User: What is the target?

Expert: It is a CXXX repeat peptide modification system protein from Dubiosella-like annotation, listed under Dubosiella, and possibly just one domain of it.

User: The target sequence is: MNIEYALSDEDLEFIKNVFEKKLALEALIKSEGISANLMKDLISTYSQINAEYTNWWSKKIKELNLENSNYELQVDFENKRIVNI

The starting design, a 76-residue minibinder, is: MTPEQKAVADALAGLALAFLKLDDNEHAAYLVRRLQRFNRLIAEVGSPDKPKYDPEEAERIVREGQRVIAKKEALQ

Predicted starting complex, target first:
């Protein structure tokens, strides 16, 4: 089954912002030369961002009635919708 | 890595994190790319992947970072 779920501009802006932060924090955590204290702050911040990311997806999966499915979902920014892979 | 190289890497990462907390993702991404070039790690930060629902990936990344923290604290 093809999944195509239109997203509002508010949704798109939110998930873009959170995803950009998620990617940046992942790269920082993987970097060499980071002090233990800074790494703790990076991990804490990443956990917060990932909770927002996961909450957003959980909400969308409920709206799509897909709690019991195993579809792989992604955001298509060009077409402004959630689609299955 | 020399103490000077660690100081540069830590400063770049600290500035990148500060920009993320200020909601300035563009400056943060720029500084991440500068740190990656400095580390000699060629990470493709160019075309971003589409956001995907993968709840287990974040747990793996956090666990790896926690391992790094424990290793560094053991070396002090």
């Amino acid at each position: 089954m093809n999944i195509e779920y239109a997203l509002s501009d508010e949704d798109l802006e939110f998930i873009k912002n959170v995803f950009e932060k998620k990617l940046a924090l992942e790269a920082l955590i993987k970097s060499e030369g980071i002090s233990a204290n800074l790494m703790k702050d990076l991990i804490s911040t990443y956990s917060q961002i990932n909770a927002e990311y996961t909450n957003w997806w959980s909400k969308k999966i409920k709206e799509l009635n897909l709690e019991n499915s195993n579809y792989e979902l992604q955001v298509d920014f060009e077409n402004k919708r959630i689609v299955n892979i | 890595m020399t103490p000077e190289q660690k100081a540069v890497a830590d400063a770049l990462a600290g500035l990148a994190l500060a920009f993320l907390k200020l909601d300035d993702n563009e400056h943060a991404a720029y500084l991440v790319r500068r740190l990656q070039r400095f580390n000699r790690l060629i990470a493709e930060v160019g075309s971003p992947d589409k956001p995907k629902y993968d709840p287990e990936e974040a747990e793996r990344i956090v666990r790896e970072g926690q391992r790094v923290i424990a290793k560094k604290e053991a070396l002090q």

Where is the site?

Expert: It spans two helical stretches of the target, Asn17 to Leu28 and Leu38 to Thr45, and the loop between them, including Ser31 to Ser35. All structures and outcomes here are computed predictions, untested by experiment.

User: Each step edits the incumbent, the best binder so far. Should histidine in place of Leu35 be avoided?

Expert: Yes, predicted binding drops. This helix 2 position trades packing against target Ser31 for target Leu28 and Ile34, hydrophobic neighbours that may suit a polar ring poorly.

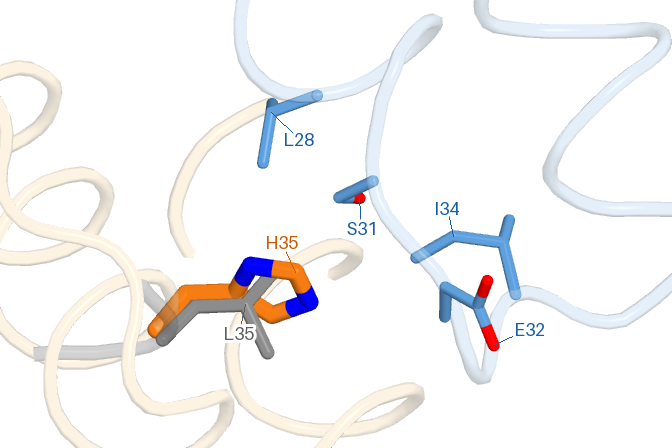
Histidine in place of Leu35 near target Leu28, Ser31 and Ile34, with the old side chain gray, the new one orange and target residues blue. Each close-up shows one of several predicted models, with close polar atoms joined by dashes; the text goes by what most predictions agree on, which may be fewer bonds.

User: Report the expected outcome of glutamate in place of Asp10.

Expert: Likely improved, so it joins the incumbent. This helix 1 residue keeps its hydrogen bonds to target Ser35, and its extra length adds packing against target Ser35 and Leu38, plausibly explaining the gain. The pose shifts, and binder Pro51 loses contacts.

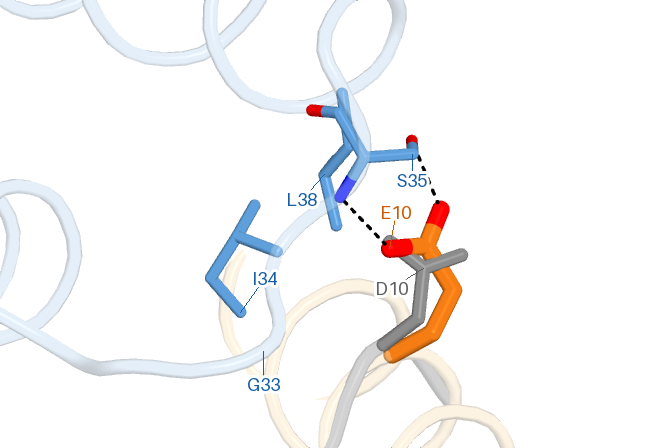
Glutamate in place of Asp10, with target Ser35 and Leu38.

User: How would you classify isoleucine in place of Val62?

Expert: Affinity-reducing, by prediction. Helix 3 gains packing against target Tyr46 where valine has no steady contact, but the pose shifts, perhaps to a poorer fit.

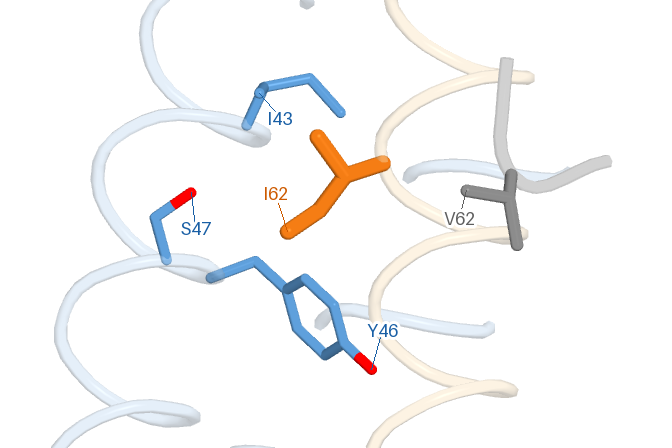
Isoleucine in place of Val62 near target Tyr46, with the old binder overlaid on the new pose.

User: What affinity change is expected for serine in place of Gly14?

Expert: A predicted decrease. Both residues only graze target Leu38 from helix 1. The pose shifts, hinting that there is little room for a side chain.

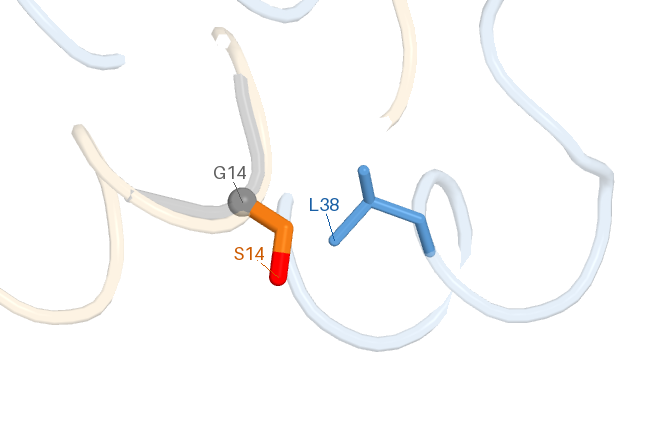
Serine in place of Gly14, beside target Leu38.

User: Does binding rise with asparagine in place of Leu35?

Expert: No, it is predicted to fall. Leucine's packing against target Ser31 dwindles to glancing contact with target Leu28 and Ser31. As with histidine, a polar group seems a poor substitute.

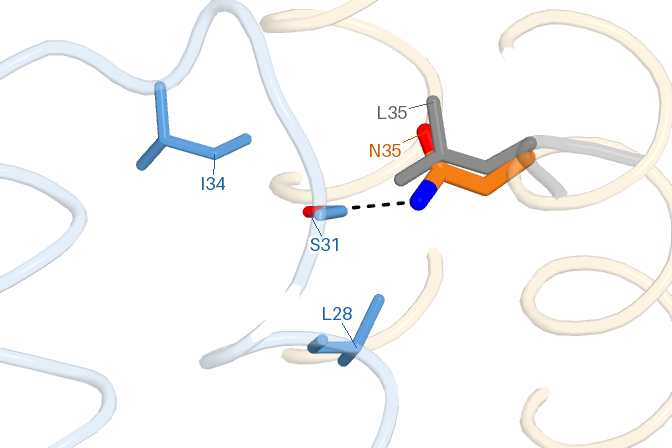
Asparagine in place of Leu35, with target Leu28, Ser31 and Ile34.

User: Should arginine in place of Ala9 be avoided?

Expert: Yes, modelled binding drops sharply. Alanine in helix 1 nestles against target Gly33, whereas arginine merely brushes that loop. The pose shifts and binder Met1 and Leu35 lose their packing, suggesting that arginine is too bulky.

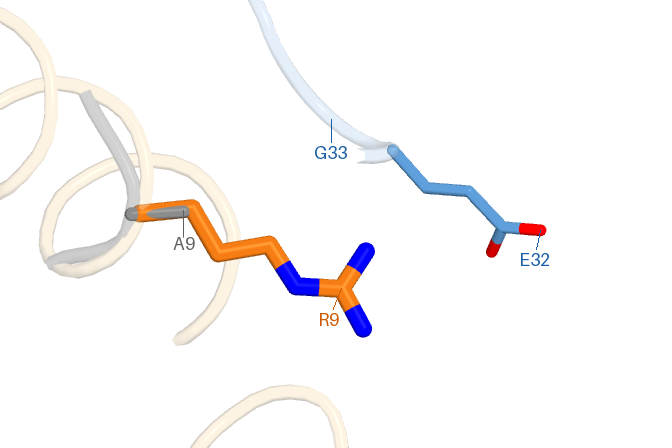
Arginine in place of Ala9, with target Glu32 and Gly33.

User: What is the expected outcome of proline in place of Asp23?

Expert: Likely much impaired. This binder loop residue loses a hydrogen bond to target Asn17 and a salt bridge to target Lys21, neither of which proline's side chain can make. The pose shifts, and binder Asn25 loses its hydrogen bonds too.

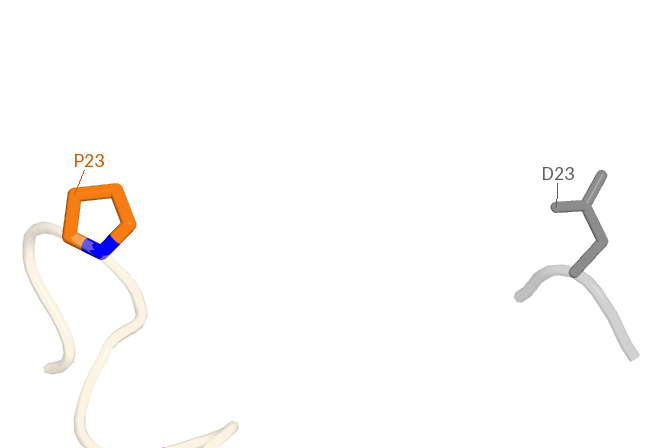
Proline in place of Asp23, with the old binder overlaid on the new pose.

User: Classify glutamate in place of Pro3 together with valine in place of Ile61.

Expert: Strongly affinity-enhancing, by prediction, and both are carried forward. Neither position, in helices 1 and 3 respectively, steadily contacts the target before or after. Binder Ala13 gains packing against target Ile34, and binder Asn25 another hydrogen bond to target Asn17. The effect looks indirect, and neither edit can be credited alone.

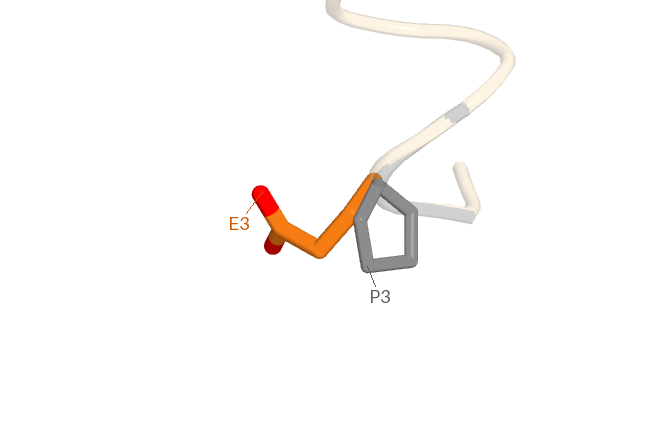
Glutamate in place of Pro3, with no target residue close enough to draw.

User: On this incumbent, what change is expected for serine in place of Gly14?

Expert: A large predicted decrease. Serine, like glycine, only skims target Leu38, while binder Ala13 and Asn39 lose packing against target Ile34 and Glu32. Crowding is again a possible cause.

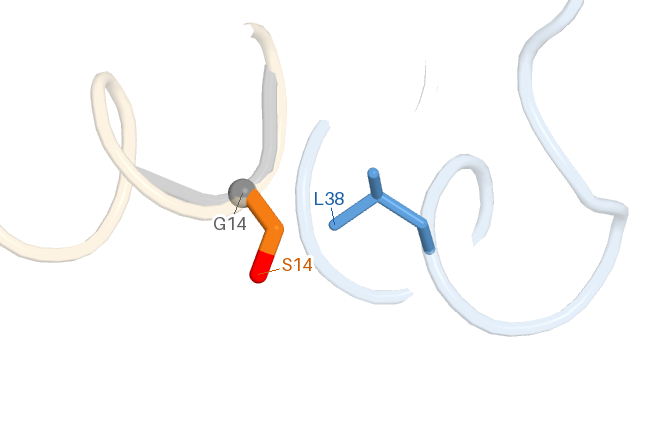
Serine in place of Gly14, next to target Leu38.

User: Does binding rise with tyrosine in place of the binder's Lys21?

Expert: No, predicted binding falls steeply. This helix 1 position swaps a salt bridge with target Asp41 for a hydrogen bond to target Thr45. The pose shifts and binder Ala13 and Leu17 lose contacts, so the ring may be hard to accommodate.

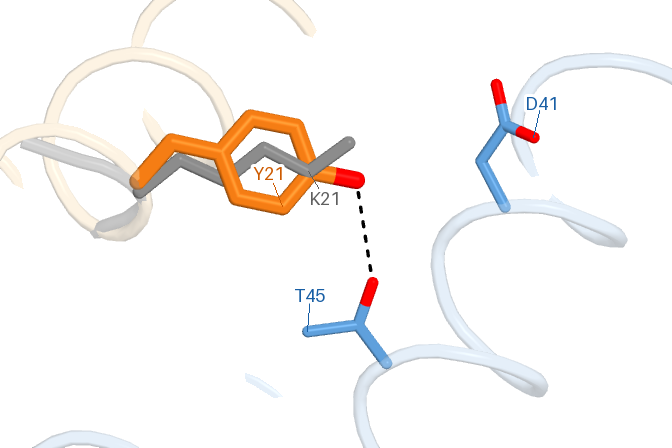
Tyrosine in place of Lys21, with target Asp41 and Thr45.

User: Should isoleucine in place of Met1, with methionine in place of Glu10, be avoided?

Expert: Yes, computed binding drops heavily. Position 1's packing against target Glu32 and Gly33 fades. Position 10 adds packing against target Ile34 but loses its hydrogen bonds to target Ser35, and the pose shifts. Either edit could be responsible.

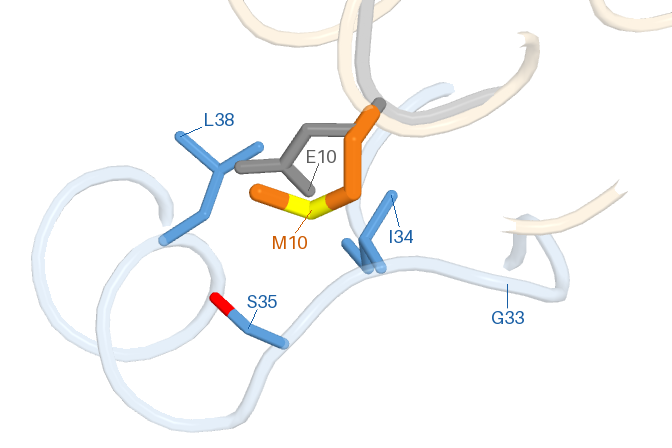
Methionine in place of Glu10, with target Ile34, Ser35 and Leu38.

User: Report the expected outcome of glutamine in place of the binder's Lys21.

Expert: Likely comparable, so the incumbent stays. Glutamine gives up the salt bridge with target Asp41 and makes no steady contact. The bridge thus appears dispensable, pointing to bulk as tyrosine's problem.

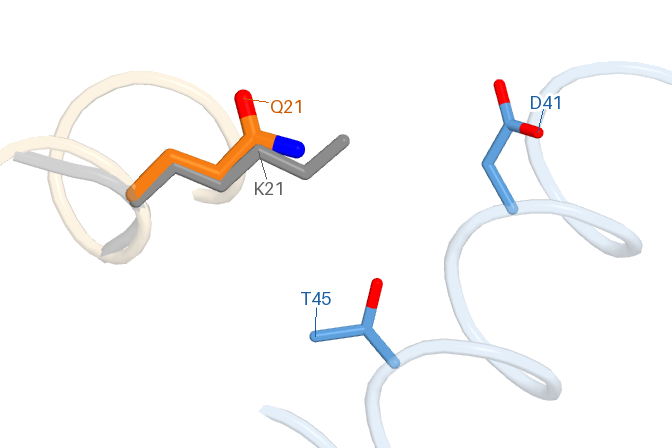
Glutamine in place of Lys21, with target Asp41 and Thr45.

User: How does serine in place of Ala18 classify?

Expert: As affinity-enhancing in the prediction, and it enters the incumbent. Neither residue at this helix 1 position steadily touches the target, and binder Leu17 and Lys21 lose contact with target Asp41. The contacts don't explain the gain.

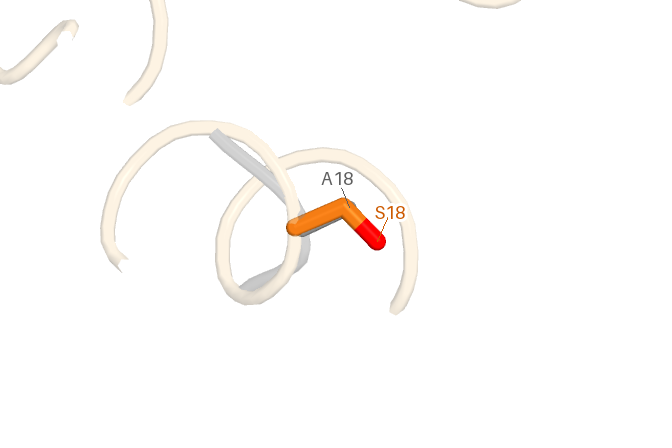
Serine in place of Ala18, with no target residue near enough to show.

User: What change is expected for phenylalanine in place of Met1 plus methionine in place of Leu35?

Expert: A large predicted decrease. Position 1 still rests against target Glu32 and Gly33, and position 35 against target Ser31, but binder Ala13 and Asn39 lose their packing. The pair may unsettle the fit around the target's loop.

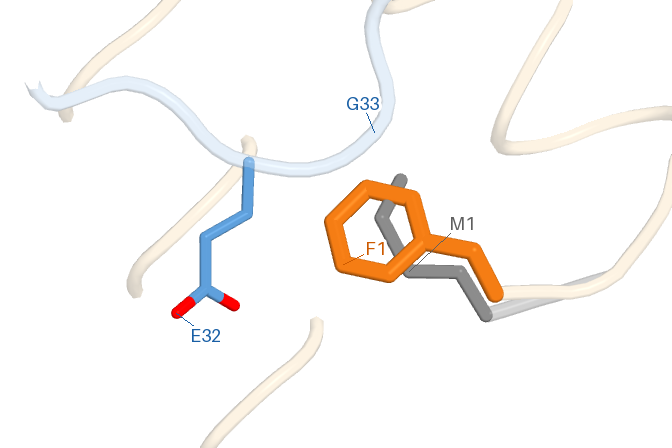
Phenylalanine in place of Met1, with target Glu32 and Gly33.

User: Determine whether binding rises with tyrosine in place of Leu17.

Expert: No, it is expected to fall sharply. From helix 1, leucine packs against target Leu42 and Thr45. Tyrosine also reaches target Leu25, Leu38 and Asp41, and hydrogen-bonds to target Thr45. Despite the added contacts, it may overfill this largely hydrophobic patch.

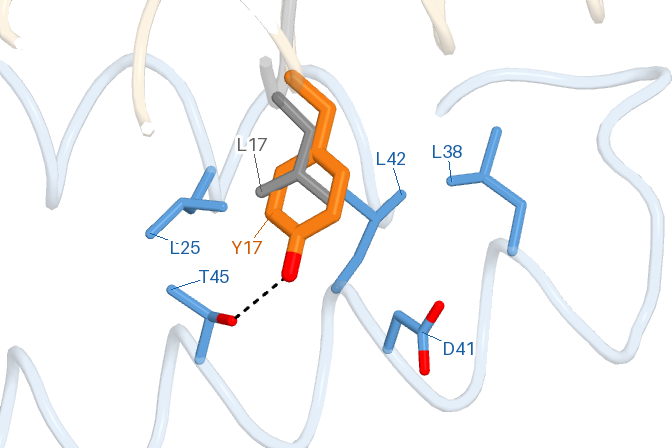
Tyrosine in place of Leu17, among target Leu25, Leu38, Asp41, Leu42 and Thr45.

User: Should lysine in place of Ala9, with tryptophan in place of Glu10, be avoided?

Expert: Yes, predicted binding drops. Lysine loses alanine's fit against target Gly33. Tryptophan packs against target Ile34, Ser35 and Leu38, but no longer bonds to Ser35's backbone. The result echoes arginine at position 9, though the two edits cannot be separated.

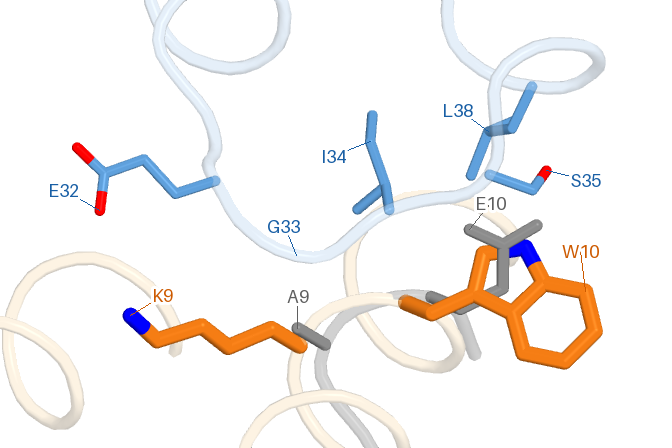
Lysine in place of Ala9 and tryptophan in place of Glu10, with target Glu32 to Ser35 and Leu38.

User: What outcome is expected for glycine in place of Asn25?

Expert: Likely much impaired. Asparagine in helix 2 hydrogen-bonds to target Asn17 and Glu20 and packs against target Glu20 and Lys21. Glycine loses all of this and may also loosen the helix.

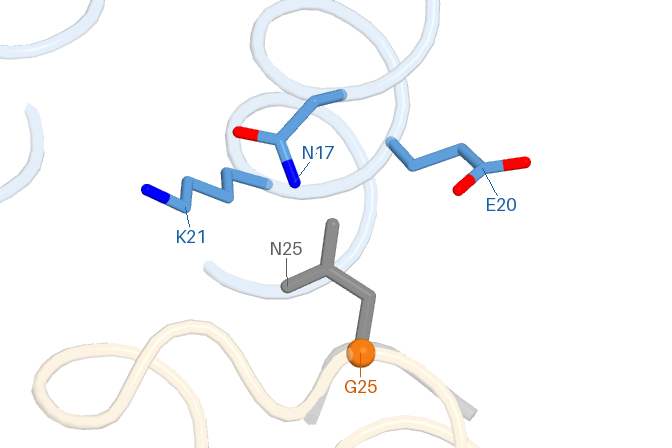
Glycine in place of Asn25, with target Asn17, Glu20 and Lys21.

User: Classify isoleucine in place of Glu10.

Expert: Neutral, by prediction, so glutamate stays. Isoleucine loses the hydrogen bonds to target Ser35 and contact with target Leu38, but packs against target Ile34 and Ser35. Hydrophobic contact apparently can stand in for those bonds.

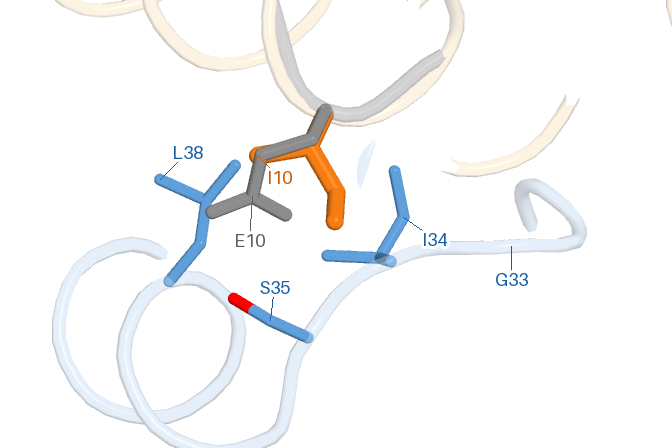
Isoleucine in place of Glu10, with target Ile34, Ser35 and Leu38.

User: Which design is best overall?

Expert: The one carrying Glu3, Glu10, Ser18 and Val61, with a confidently modelled interface and predicted binding far better than the start's: MTEEQKAVAEALAGLALSFLKLDDNEHAAYLVRRLQRFNRLIAEVGSPDKPKYDPEEAERVVREGQRVIAKKEALQ

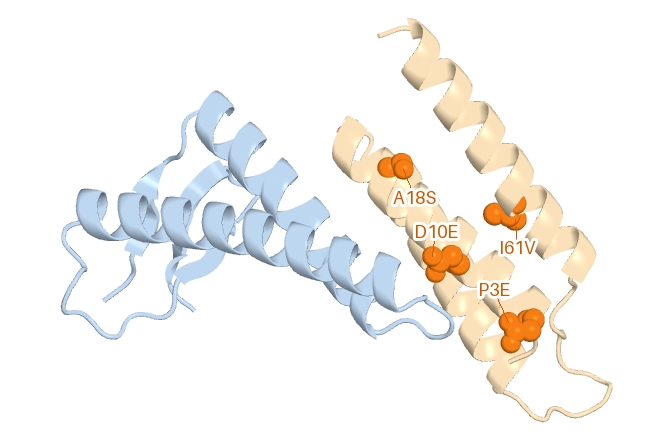
The final complex, with the target pale blue, the binder pale orange and side chains that differ from the start as orange spheres.

User: What does this target want from a binder?

Expert: The predictions favor an interface carried by the binder's first two helices. Asp23 and Asn25 supply polar partners for target Asn17, Glu20 and Lys21. Leucine suits position 17, against target Leu42 and Thr45, and position 35, against target Ser31. Binder Ala13, Ala16, Leu20 and Val32 add hydrophobic packing, while Met1 and Asn39 meet the target's loop, though none of these six is edited alone.

Small residues are favored at binder positions 9 and 14, namely alanine and glycine. Position 10 takes glutamate or isoleucine, probably because both pack near target Ser35, and position 21 accepts lysine or glutamine. Glu3 with Val61, and Ser18, appear to help indirectly.

The predictions disfavor long side chains at binder position 9, serine at 14, tyrosine at 17 or 21, proline at 23, glycine at 25, polar residues at 35 and isoleucine at 62. Extra contacts alone do not ensure better predicted binding.